Client: The target is a DUF977 family protein from Enterobacteriaceae: MGNLTRTEVSKLIRDKMLNGGKLTPKQFDRILQKHGNHERSRVLELLRCKWGIPITTDRKGCYSVSESDLRRFSDDPDDVLSGWKGEAKKNREYRQLYRFVMTLSGLTGISRGARGEVLAAVKARI

The starting binder is a nanobody, numbered sequentially along its chain: DVQLVESGGGLVQAGGSLRLSCAASGFTVSSYDMYWGRQAPGKGREWVSDILDNGGKTYYASSVKGRFTISRDNAKNTLYLQMNNLKPEDTALYYCVKEPPYGSHRDEVWGQGTQVTVSS

Where do they meet?

Consultant: On a largely helical target surface rich in positive side chains, including K16, K26, R30 and K34, with L4 and L12 offering hydrophobic footing. The binder uses all three CDR loops and part of its framework. Every structure and outcome here is computed, with no assay behind it. Each step is compared with the parent, the best design so far.

Client: Binder E99, in CDR3, forms salt bridges with target K16 and K34. Is E99Q expected to increase affinity?

Consultant: No, a large decrease is expected, and the parent stays. The variant cannot be placed reliably on the target. Glutamine keeps roughly the same shape without the charge, which suggests that these lysines need a negative partner.

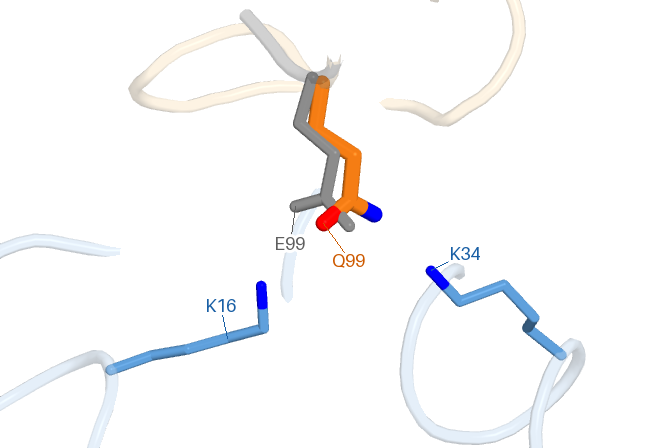
E99Q is overlaid on the parent's pose, with the old side chain gray, the new one orange, and target K16 and K34 blue. In every panel, a dashed line is a polar contact in that particular model; the text follows the consensus of the predictions, so the two can differ.

Client: Binder D33, in CDR1, pairs with target K16, while Y102, in CDR3, lies against target K16, N19 and G20 and hydrogen-bonds to N19. True or false: D33I+Y102R weakens binding.

Consultant: True, it is predicted to become far weaker, so both are dropped. No dependable pose emerges. Removing an acid and adding a positive charge near target K16 could each hurt, but this step cannot separate them.

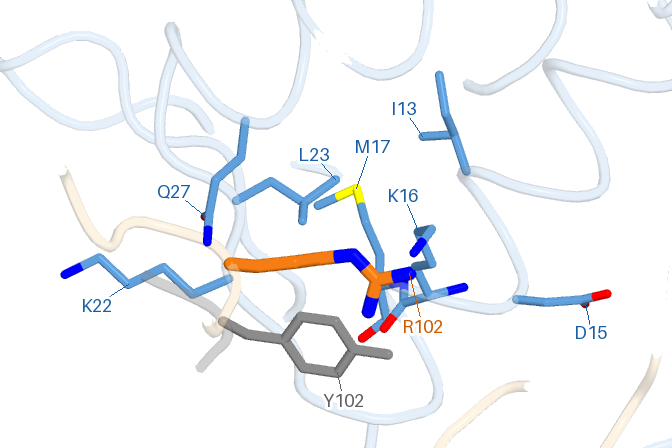
Y102R is overlaid on the parent's pose, near target D15, K16, K22 and Q27.

Client: Binder D50, in CDR2, forms a salt bridge with target K34 and a hydrogen bond with H35. Is D33Q+D50H, which also replaces that partner of target K16, favourable?

Consultant: No, it is predicted to be strongly unfavourable, and the parent stands. The binding geometry becomes uncertain. Losing two acids facing lysines is a plausible cause, though neither substitution can be blamed individually.

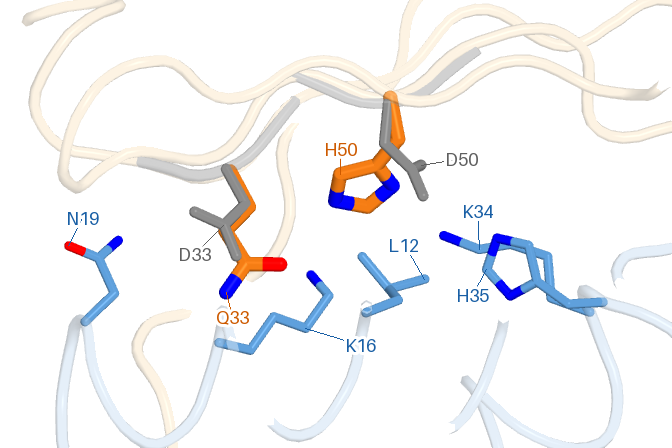
D33Q+D50H is overlaid on the parent's pose, with target K16, K34 and H35.

Client: Binder R106, in CDR3, has no lasting contact with the target. If the binder carried R106D, would binding get stronger?

Consultant: Yes, it is predicted to strengthen, and R106D joins the parent. The aspartate has no lasting contact either, so contacts do not explain the gain. A more negative loop may simply suit this positive surface.

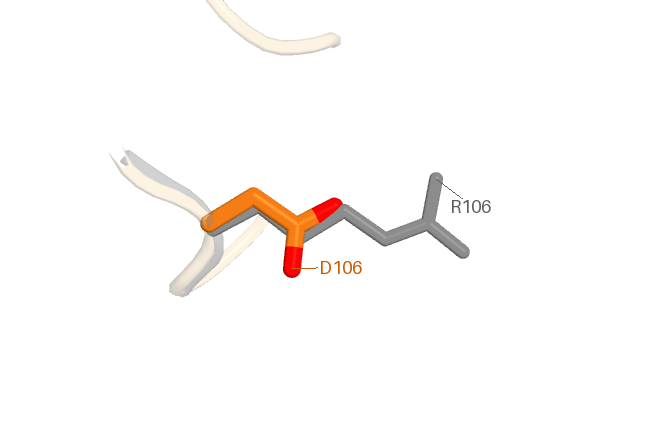
R106D is shown with no target residue close enough to draw.

Client: Binder V29, in CDR1, makes no consistent target contact, and H105, in CDR3, rests against target T24. Should V29I+H105D go into the affinity-maturation round?

Consultant: Yes, it seems to boost predicted binding, and both are carried forward. I29 still makes no consistent contact. D105 hydrogen-bonds to target T24, nestles against T24 and K26, and makes a backbone hydrogen bond to K26. Target K34 also trades its salt bridge with binder D50 for one with E108. The new polar contacts may help, but neither substitution is tested alone.

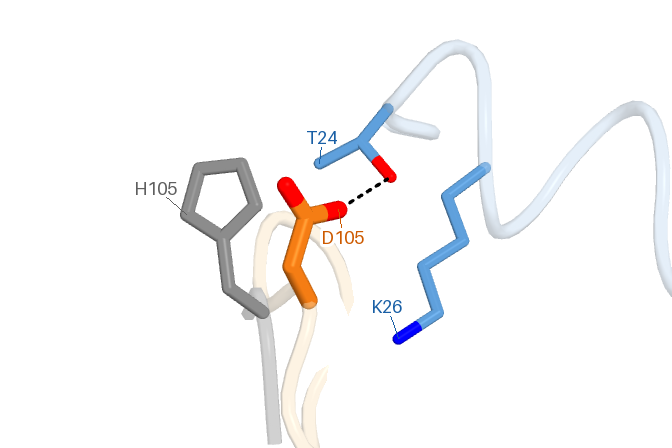
H105D is shown with target T24 and K26.

Client: Binder P100, in CDR3, only grazes target Q27 and R30. Does the P100N variant bind more tightly than the parent?

Consultant: No, modelled binding is far weaker, so proline stays. There is no trustworthy pose to inspect. Since proline contributes so little contact, its rigid ring probably helps shape the loop beside binder E99.

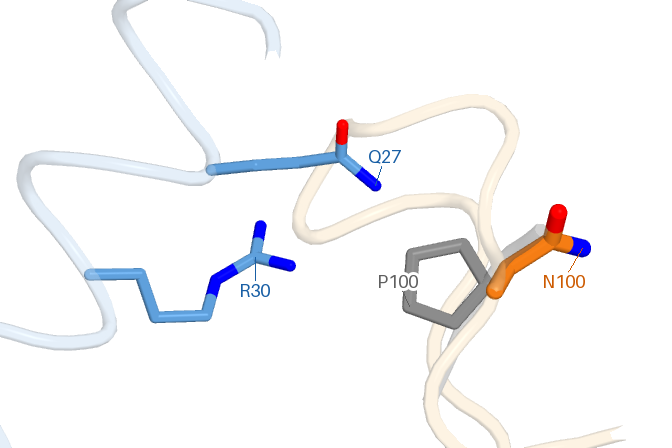
P100N is overlaid on the parent's pose, beside target Q27 and R30.

Client: Binder D53, in CDR2, hydrogen-bonds to target N19. Is D53K expected to increase affinity?

Consultant: Yes, an increase is expected, and D53K enters the parent. K53 makes a backbone hydrogen bond to target N19 and lies against it, while binder N54 loses its packing there. The long lysine side chain may offer N19 a better surface to rest on.

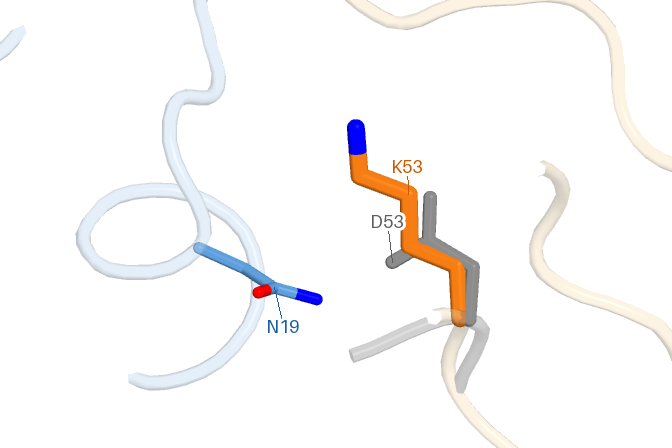
D53K is shown with target N19.

Client: Binder Y59, in CDR2, leans on target L12 and hydrogen-bonds to D15. True or false: Y59D makes a weaker binder.

Consultant: True, predicted binding falls sharply, and tyrosine is kept. D59 merely brushes target L4, and binder L52 also loses contact with target L12. Aspartate is probably too short and polar to cover that leucine, and it brings negative charge toward target D15.

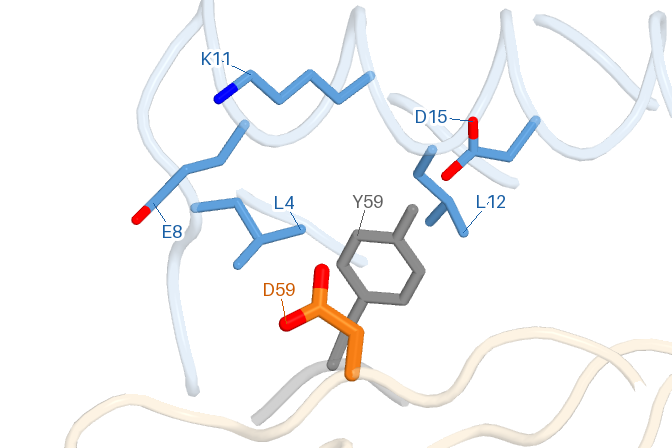
Y59D is shown with target L4, E8, K11, L12 and D15.

Client: Binder L52, in CDR2, sits against target L12, D15 and K16, and S104, in CDR3, makes a backbone hydrogen bond to target Q27. Could you say whether L52D+S104Q is favourable?

Consultant: It is predicted to be very unfavourable, and neither is kept. Q104 retains the backbone bond, but D52 has no stable contact. Packing against target N19 passes from binder K53 to N54, and target K34 exchanges binder E108 for D50. Lost hydrophobic contact is a likely cause, though this pair alone cannot establish it.

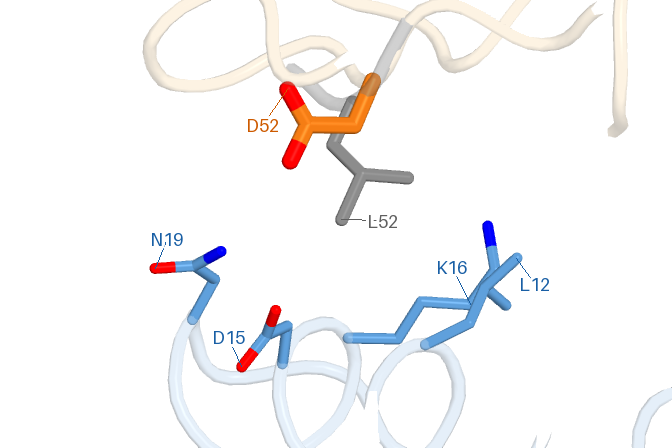
L52D is shown with target L12, D15, K16 and N19.

Client: In CDR3, binder P101 makes a backbone hydrogen bond to target Q27, and Y102 now touches target K16, N19 and G21. With P101M+Y102W, would binding get stronger?

Consultant: No, it is predicted to weaken greatly instead, so the parent stays. M101 keeps the backbone bond, while W102 touches target G20 and G21, leaving K16 and N19. Binder K53 loses its packing on target N19, and binder W47 gains a hydrogen bond to target H35. A looser loop or the bulkier ring could be responsible.

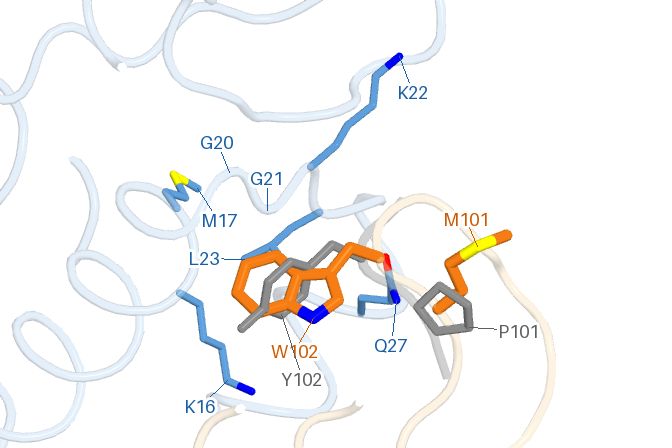
P101M+Y102W is shown with target K16, G20, G21 and Q27.

Client: Return to binder L52, against target L12, D15 and K16. Should L52D alone go into affinity maturation?

Consultant: No, it seems to undermine predicted binding severely. D52 gains a salt bridge to target K16 but gives up the leucine's packing, and the same exchanges occur around target N19 and K34. L52D is thus enough for a large loss without S104Q. Apparently a new charge pair cannot replace the nonpolar contact here.

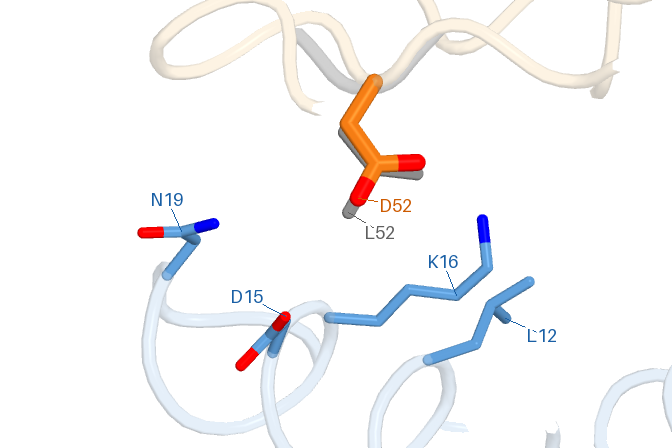
L52D alone is shown with target L12, D15, K16 and N19.

Client: Binder K57, in CDR2, lies along target D15 and forms a salt bridge with it. Does K57T bind more tightly than the parent?

Consultant: No, computed binding is essentially unchanged, and lysine stays. T57 hardly reaches target D15. The salt bridge seems to add little, perhaps because pairing the charges only just repays the cost of taking them from water.

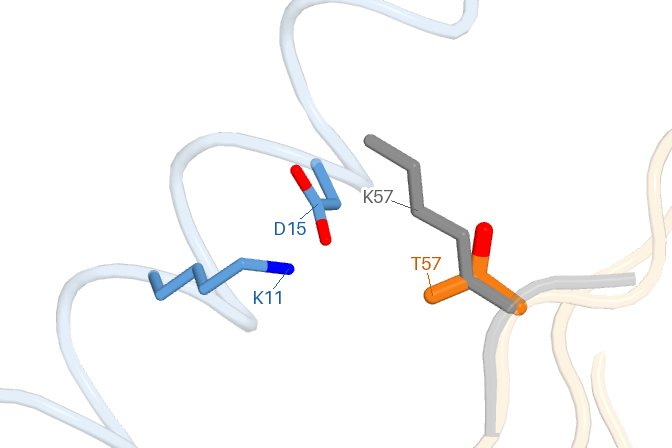
K57T is shown with target K11 and D15.

Client: In this parent, binder D50 hydrogen-bonds to target H35. Is D50N expected to increase affinity?

Consultant: No, a decrease is expected, so aspartate remains. N50 loses that bond and only skims target L12 and H35. The charged carboxylate is probably a better partner for the histidine than a neutral amide is.

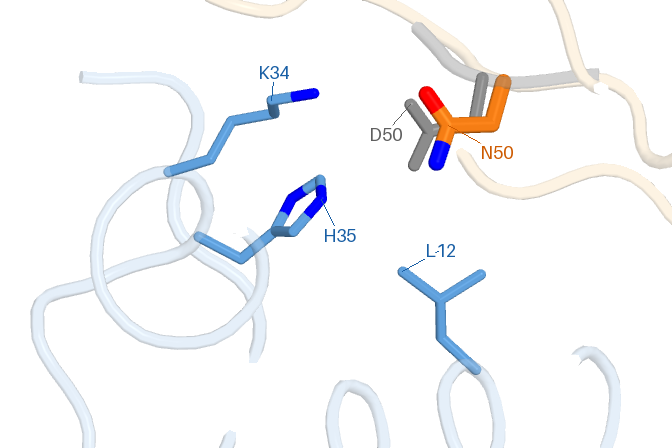
D50N is shown with target L12, K34 and H35.

Client: Binder S104 has its backbone hydrogen bond to target Q27. True or false: S104M weakens binding.

Consultant: False, predicted binding barely shifts, and the parent is retained. M104 keeps that bond, although binder D105 loses its backbone bond to target K26. A contact made through the main chain probably depends little on the side chain.

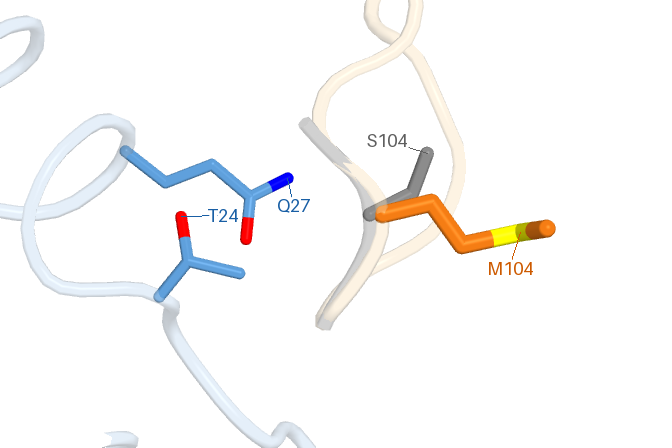
S104M is shown with target T24 and Q27.

Client: Binder Y102 rests on target K16, N19 and G21. Is Y102Q a favourable substitution?

Consultant: It is predicted to be neutral, neither favourable nor harmful, so tyrosine stays. Q102 hydrogen-bonds to the backbone of target K16, G20 and G21 and fits against K16, G20 and L23. These contacts may compensate for the ring, so an aromatic residue does not appear essential.

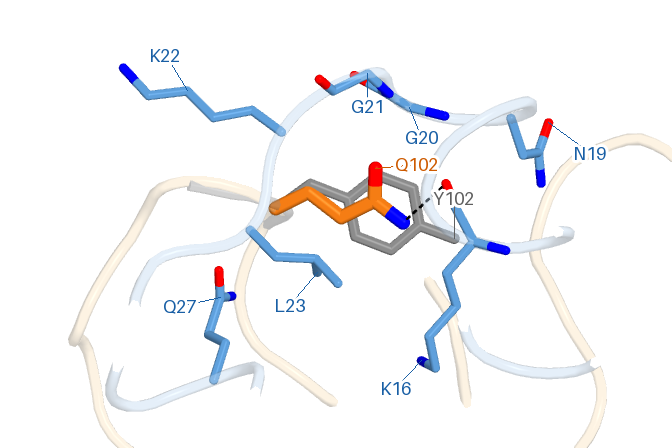
Y102Q is shown with target K16, N19, G20, G21 and L23.

Client: If the binder carried S104N, replacing the serine whose backbone bonds to target Q27, would binding get stronger?

Consultant: No, modelled binding stays about the same, and serine is kept. N104 makes the same backbone bond, again suggesting that the side chain matters little here.

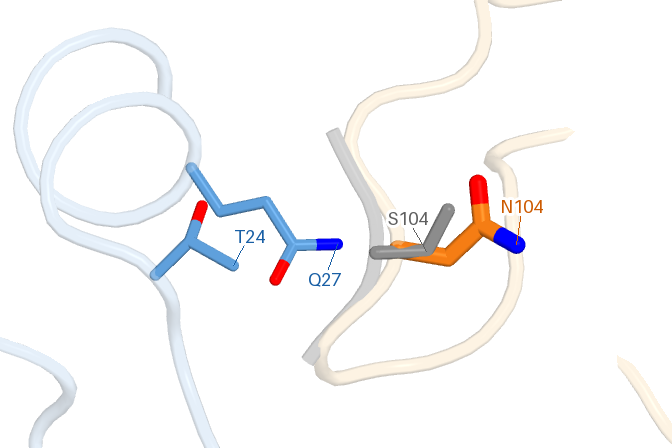
S104N is shown with target T24 and Q27.

Client: Which design ranks best overall?

Consultant: The one carrying V29I+D53K+H105D+R106D. It is predicted to bind far better than the start, with a confidently modelled interface. Its sequence is: DVQLVESGGGLVQAGGSLRLSCAASGFTISSYDMYWGRQAPGKGREWVSDILKNGGKTYYASSVKGRFTISRDNAKNTLYLQMNNLKPEDTALYYCVKEPPYGSDDDEVWGQGTQVTVSS

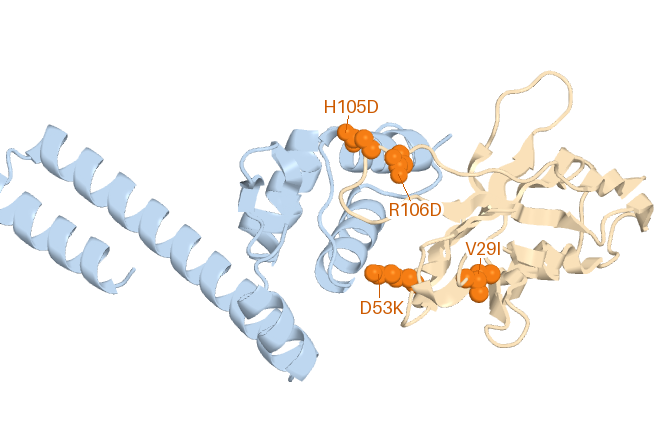
The whole final complex is shown with the target pale blue, the binder pale orange, and the side chains changed by V29I+D53K+H105D+R106D as orange spheres.

Client: What does this target want from a binder?

Consultant: The predictions favour acids facing its basic surface. The clearest cases are binder E99, between target K16 and K34, and binder D50, at target H35; even the matching amides fall short. Binder D33 and D105 fit that pattern, though they change only alongside other substitutions, and D106 helps without a lasting contact.

Acid does not suit every position, however. Around target L12, the predictions favour the nonpolar bulk of binder L52 and Y59, and beside target N19 they prefer lysine to aspartate at binder position 53. They also favour keeping binder P100, probably for loop shape. There is more freedom at binder position 57, which accepts threonine, at 102, which accepts glutamine, and at 104, which accepts methionine or asparagine.

On these predictions, avoid neutralising the binder's central acids, putting aspartate against the target's hydrophobic patch, or giving up the proline next to binder E99.